# Reading a minibinder interface on an alpha/beta barrel protein

Our target was a stress responsive alpha/beta barrel protein from Bacteroidia, or possibly one domain of it. The site combined a helical stretch of its surface with nearby strand and loop residues.

Here is the target sequence: MIKHIVLFKFKEDLPAAEKKSKSEKIKAELEGLINKVETLRKMEVGININPDEDYDLSLVSEFDNMEGLKAYAVHPDHVKAGAGIREILEKRACVDYEV

And here is the starting design, a minibinder of 91 residues: LERELRRLLREIAATGKFSLAAKREVSRLVRRYVRENRGEIHTEEDLAYHMFEALAEIIQAAKDSGKDPELEEAAIHMFFELKKRFPNLVF

A model of the two together, with the target as the first chain:
Amino acid sequence: MIKHIVLFKFKEDLPAAEKKSKSEKIKAELEGLINKVETLRKMEVGININPDEDYDLSLVSEFDNMEGLKAYAVHPDHVKAGAGIREILEKRACVDYEV
Amino acid sequence: LERELRRLLREIAATGKFSLAAKREVSRLVRRYVRENRGEIHTEEDLAYHMFEALAEIIQAAKDSGKDPELEEAAIHMFFELKKRFPNLVF
């Protein structure tokens, strides 16, 4: 099993109300990929509730193997789901590990 | 963009190599696409995102057909080469 974990930091000039509304839209769209991407075994998007932490959003996903993760990465519905994030993203961190 | 990129990727797959000539053909396609779409394409990231979308569609179609494994492989290779240059556009 492979865990794919991504943290997203939104641009600092984005108003808090807009961060919240976009986070909720992004969460729904990414979690909906579970029904569209055959290799995606688990998908959870978390919205940060701790004002002392810097990142705004987490993506926690799971695949059987690296081939499944690569199939997800190139999937058209996955690429489409990323459109809203790319416009507001300041930085990203990612780790992939075996479990 | 997708149809022309598919044609170039088939030629690349037939040779088994991302040659300098193949890179130049992709560059010509890209420059023409930018010229024809100036109302939508303002940055390299705009262009890269359209490239990711086209490549994803090519990969899915090749996978669904089951008949184009060399095309699928070439398109996946280009996708991840592009991702090295624009790592924040695809997650």

All the structures were computed, so every effect on binding that follows is a prediction rather than a measurement.

Let's get our bearings. The binder's third helix lay along target residues V74, P76, V79, A83 and R86, and its fourth helix covered target K70, A73, V74 and V79. Its tail, a C-terminal loop, reached toward target strand residues H4, F8 and R92. Each candidate was built on the running best and compared with it, beginning with the starting design.

## The third helix and the tail

Candidate 1, I59V + Q60S, was predicted to bind about as well as the starting design, which stayed the running best. Both substitutions shortened side chains on the third helix. The isoleucine had rested against target V74, which valine only grazed, while serine kept the glutamine's contact with target P76. This end of the helix seemed to tolerate smaller residues.

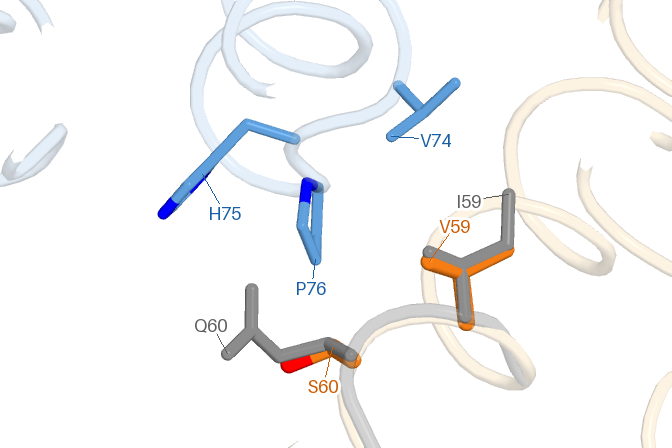
I59V + Q60S beside target V74, H75 and P76, with old side chains in gray, new ones in orange and target residues in blue. Each close-up shows one of several predicted models, with close polar atoms joined by dashes; the text counts only contacts that most of the models share.

Candidate 2, Y49F + F91Q, far outperformed the starting design in silico and became the running best. On the third helix, removing the tyrosine hydroxyl cost a hydrogen bond to the backbone of target V79, but the ring still covered target V79, A83 and R86 and now met G82 too.

At the binder's tip, phenylalanine had nestled among target F8, G82, I85, L89 and R92, with its backbone hydrogen bonded to target H4. Glutamine kept that bond and the packing against target F8 and I85. It added a hydrogen bond to target R92 and, through its backbone, one to target Y72. An amide plausibly suited this partly polar pocket, although this comparison could not divide the credit between the substitutions.

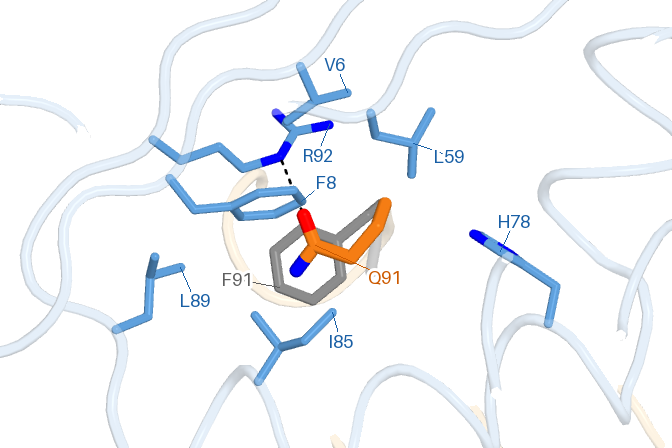
F91Q among target F8, H78, I85, L89 and R92.

Candidate 3, N37H + F52L, was predicted to bind far more tightly than candidate 2, and both substitutions were carried forward into the new running best. Binder position 37, on the second helix, had no lasting contact with the target before or after. Position 52, on the third, only brushed target V79 as either phenylalanine or leucine. Elsewhere, binder K83 no longer sat close to target R92, which may have eased repulsion between positive charges. The contacts at the substituted positions did not explain so large a gain.

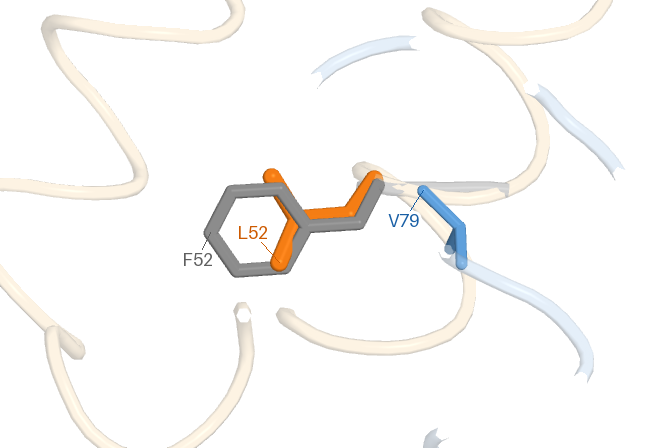
F52L near target V79.

## Along the target's helical surface

Candidate 4, F49V + V90Y, underperformed the running best in silico by a wide margin. Where the phenylalanine ring had spanned target V79, G82, A83 and R86, valine reached only R86. In the tail, tyrosine kept the backbone hydrogen bond to target R92 but leaned on target H78 instead of A73. Binder E45 gained a salt bridge to target R86, while binder N88 came away from target R92. Losing the ring's broad coverage was a likely cost, though the bulkier tail may have contributed.

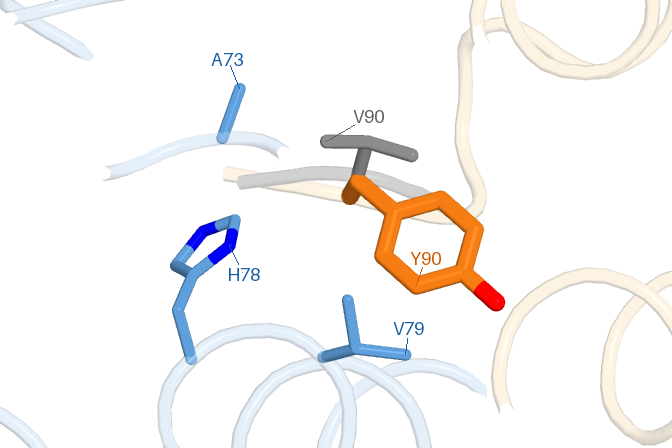
V90Y with target A73, H78 and V79.

For candidate 5, Q60W + F80Y, the prediction was much weaker binding. Tryptophan kept the contact with target P76 and extended it to H75. On the fourth helix, however, phenylalanine had lain snugly against target K70, A73 and V74, and tyrosine hardly met them. A hydroxyl is costly to bury without a partner, which might explain that retreat, but the large tryptophan could also have been responsible.

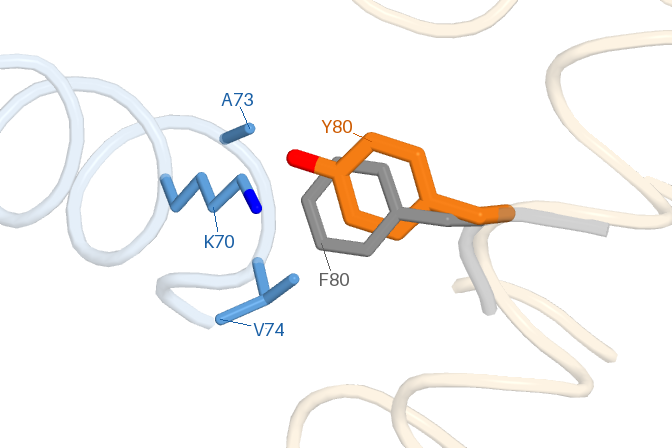
F80Y facing target K70, A73 and V74.

Candidate 6, F49Y + F86Y, came out roughly level with the running best in silico and was not kept. Tyrosine at binder position 49 gave up target G82, still covered V79, A83 and R86, and hydrogen bonded to the target backbone at V79 and A83. Binder loop position 86 made no persistent contact with either ring. So position 49 appeared to accept both aromatics, and the added hydrogen bonds brought no evident benefit.

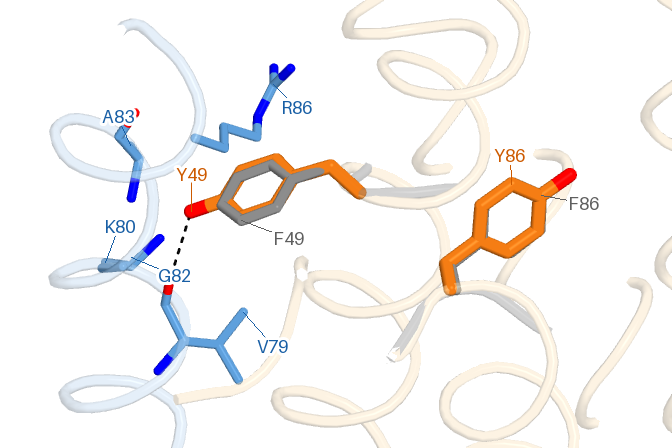
F49Y + F86Y, shown with target V79, G82, A83 and R86.

## The tail pocket and the fourth helix

Candidate 7, L52H + Q91H, was predicted to bind far more weakly. At the tip, histidine preserved the glutamine's contacts and added a backbone hydrogen bond to target H78. At binder position 52, histidine skimmed target V79 just as leucine had. The losses appeared elsewhere: binder F49 lifted off target V79 and G82, and binder K83 again approached the positive charge of target R92. Perhaps a polar residue at 52 unsettled the neighbouring ring, but neither substitution was tested alone.

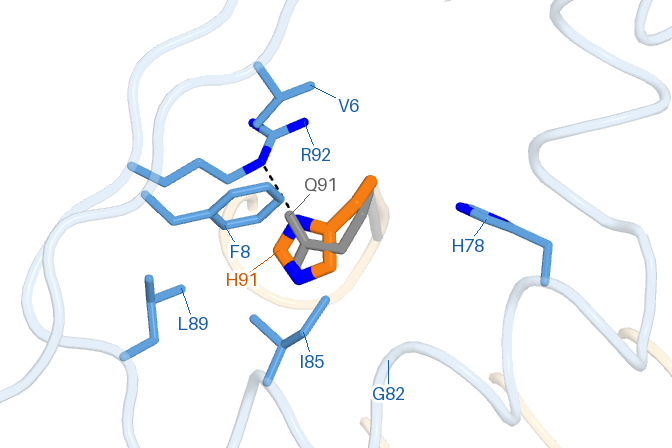
Q91H surrounded by target F8, H78, I85 and R92.

Candidate 8, D46Q + F79Y, greatly underperformed in silico. The aspartate on the third helix had formed a salt bridge with target R86, and neutral glutamine scarcely reached that arginine. On the fourth helix, tyrosine retained the packing against target A73, V74 and V79 and added a hydrogen bond to the backbone of A73. Meanwhile, binder V90 shifted from target A73 to V79 and lost its backbone bond to target R92. The missing charge pair and the rearranged tail were both plausible causes.

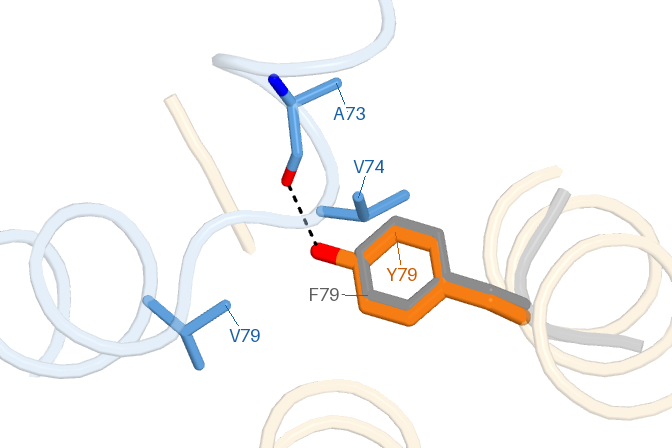
F79Y against target A73, V74 and V79.

With F79W + N88E, candidate 9 was expected to bind much more weakly than the running best. Tryptophan met the same target residues as phenylalanine, A73, V74 and V79, although binder V90 lost its hold on target A73. In the tail, asparagine had rested on target L89 and R92, and glutamate made only glancing contact with them. Notice that putting an acid near an arginine did not produce a salt bridge. Either the larger ring or the loosened tail could have accounted for the result.

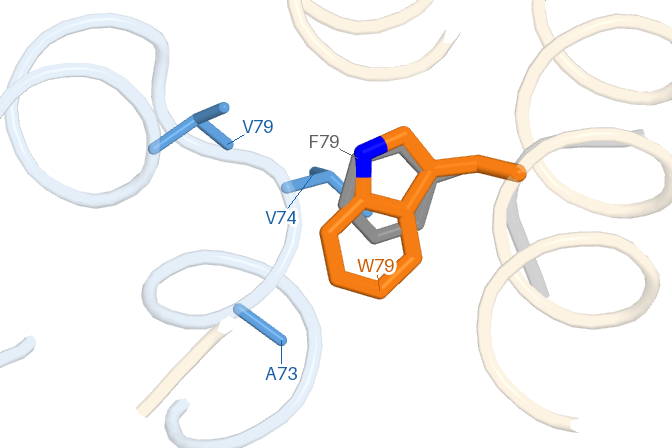
F79W alongside target A73, V74 and V79.

Candidate 10, F79R + N88A, underperformed heavily in silico. It could not be placed reliably on the target, so we have no new contacts to read. We can only infer that a charged arginine was a poor match for the nonpolar patch of target A73, V74 and V79 that phenylalanine had covered. Alanine also offered less than asparagine to set against target L89 and R92.

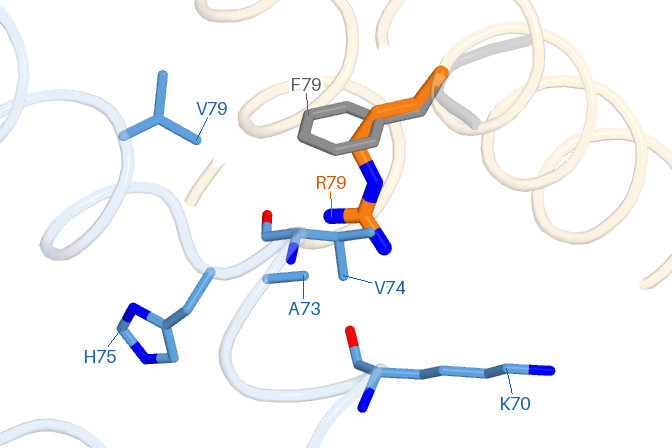
F79R, laid onto the earlier design's pose, near target A73, V74 and V79.

## Around the target's arginines

Candidate 11 combined N88Q + Q91H and was predicted to bind far more weakly. Lengthening asparagine to glutamine left binder position 88 only faintly in touch with target L89 and R92. Histidine at the tip kept the earlier hydrogen bonds and packing and also pressed against target R92, while binder K83 drew near that arginine. Histidine had now appeared twice with its local contacts intact and a poor outcome, but each time with a companion that might have been to blame.

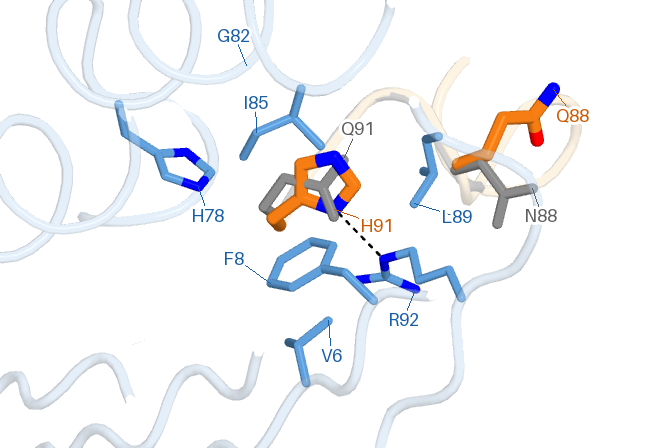
N88Q + Q91H with target F8, I85, L89 and R92.

Candidate 12, F49V + V90M, underperformed sharply in silico. Once more, valine held on to target R86 and let go of V79, G82 and A83. Methionine kept the backbone bond to target R92 but lost the packing on target A73. Binder N88 also slipped off target R92, and binder Q91 lost its hydrogen bond to it. The echo of candidate 4 suggested that position 49 needed a broad side chain, with the caveat that both candidates also altered position 90.

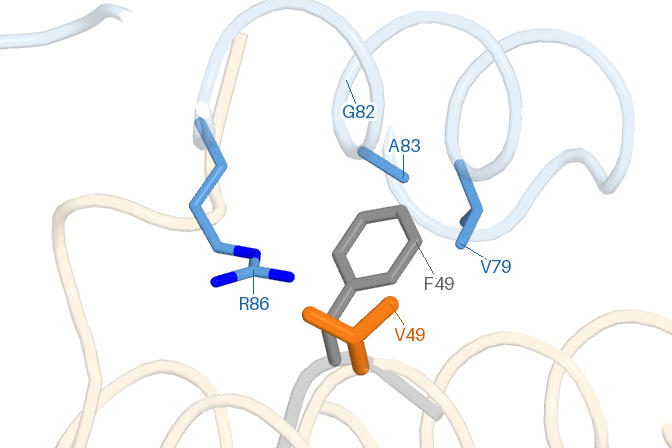
F49V opposite target V79, G82, A83 and R86.

For candidate 13, E53L + Q91F, modelled binding was far weaker. On the third helix, glutamate had only grazed target V79, whereas leucine settled against target V79 and K80. Phenylalanine at the tip regained its wider packing, taking in target G82, L89 and R92, but could not make the glutamine's hydrogen bond to R92. Binder N88 left that arginine, and binder K83 moved close to it. More nonpolar contact was evidently not enough, possibly because the polar arrangement around target R92 mattered more.

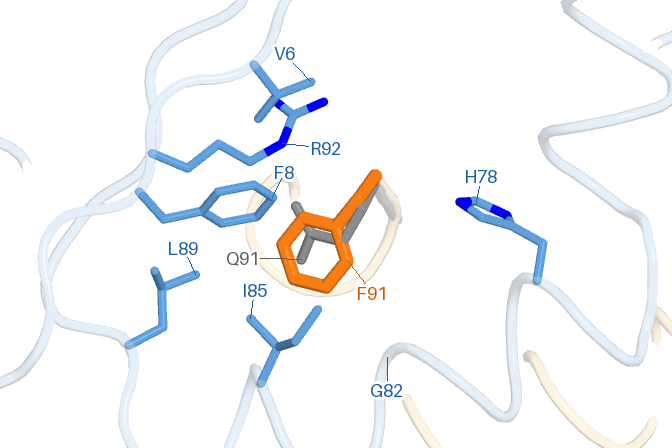
Q91F amid target F8, G82, I85, L89 and R92.

## The binder's helices and its tip

Candidate 14, D46P + F80Y, was predicted to bind much more weakly. Proline removed the salt bridge to target R86 and, lacking a backbone NH, may also have disturbed the third helix. Tyrosine stayed against target K70 but lost the phenylalanine's contacts with target A73 and V74. Similar losses had turned up separately in candidates 8 and 5, and either could have mattered here.

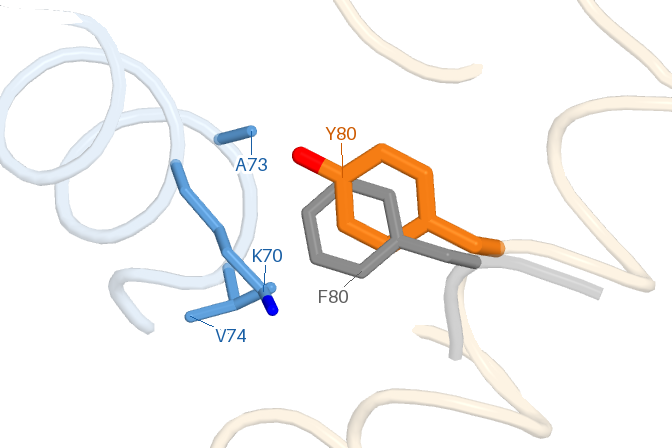
F80Y next to target K70, A73 and V74.

Candidate 15, E53Y + E57M, roughly matched the running best in silico and did not replace it. Tyrosine turned a marginal contact with target V79 into packing across target P76, V79 and K80. One helical turn along, methionine largely gave up the glutamate's contact with target P76. The effects may have cancelled, or neither position may have counted for much.

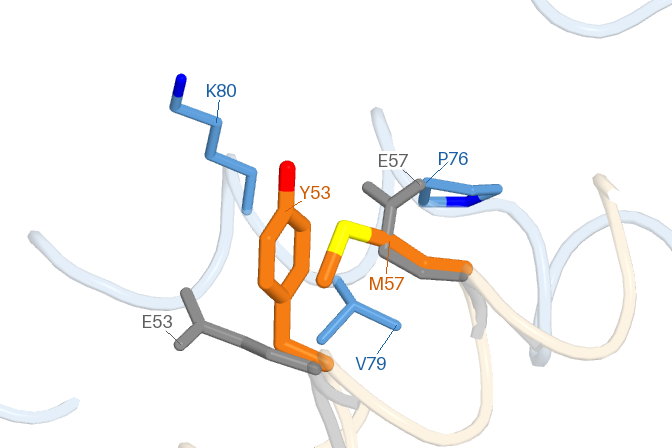
E53Y + E57M beside target P76, V79 and K80.

Candidate 16, F49Y + E72M, left predicted binding essentially unchanged, and the running best stood. Tyrosine again traded contact with target G82 for a hydrogen bond to the backbone of target V79. Binder position 72, on the fourth helix, had no consistent target partner as glutamate or methionine. As in candidate 6, the ring at position 49 seemed to serve with or without its hydroxyl.

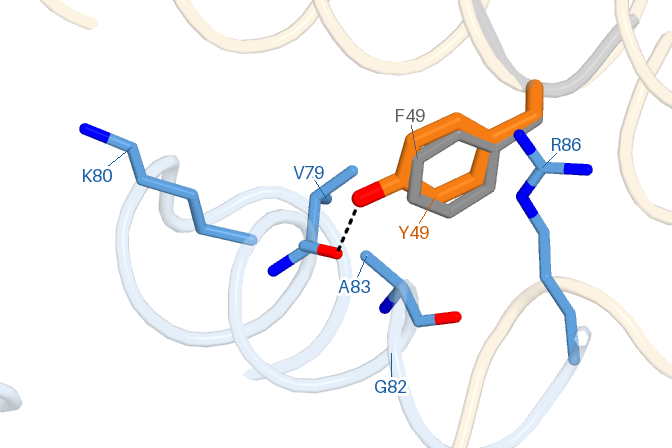
F49Y facing target V79, G82, A83 and R86.

Candidate 17, F49Y + Q91F, underperformed the running best in silico. Tyrosine made the same trade as in candidate 16. Phenylalanine packed more widely at the tip but lost the hydrogen bonds to target Y72 and R92. Binder V90 also lost its contacts with target A73 and R92, and binder K83 closed in on that arginine. Since F49Y had twice appeared harmless in other pairings, the loss of glutamine was the likelier cause.

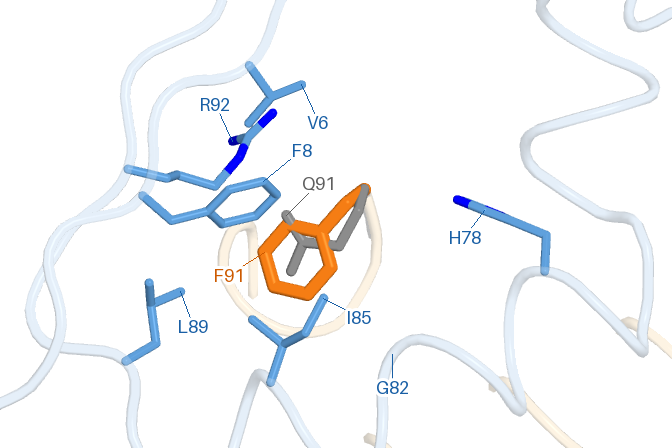
Q91F with target F8, H78, I85, L89 and R92.

## The whole interface

The overall best was candidate 3, carrying N37H + Y49F + F52L + F91Q. It was predicted to bind far more tightly than the starting design, and its interface was modelled with confidence.

Here is its sequence: LERELRRLLREIAATGKFSLAAKREVSRLVRRYVREHRGEIHTEEDLAFHMLEALAEIIQAAKDSGKDPELEEAAIHMFFELKKRFPNLVQ

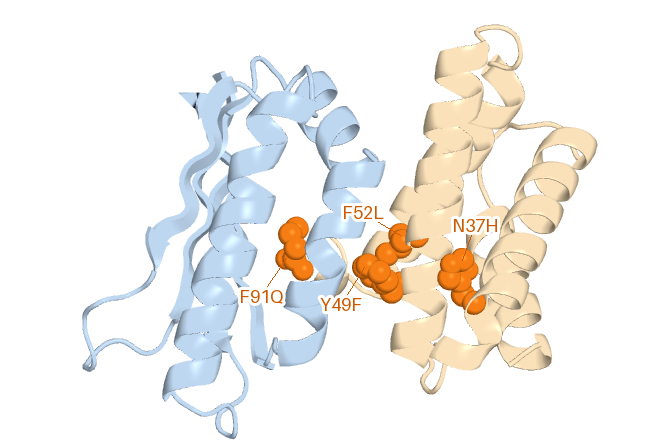
The whole complex, with the target in pale blue, the binder in pale orange and the side chains that differ from the start as orange spheres.

So what did this target want? Because substitutions came in pairs, the answer for any single position is an inference. On the third helix, the predictions favored an aromatic at binder position 49, phenylalanine or tyrosine, spread over target V79, A83 and R86, and an aspartate at binder position 46 to pair with that arginine. On the fourth helix, they favored phenylalanines at 79 and 80 against target A73 and V74.

In the binder's tail, they favored compact N88 and V90, followed by a glutamine at 91 that could both pack against target F8 and I85 and hydrogen bond to target R92. Binder H37 and L52 were favored together despite little direct contact, while binder positions 57 and 59 looked forgiving.

The predictions argued against shrinking binder position 49 to valine, removing the charge at 46, making 79 or 80 larger or more polar, and putting phenylalanine or histidine at the tip. They also tended to favor keeping the positive charge of binder K83 away from target R92.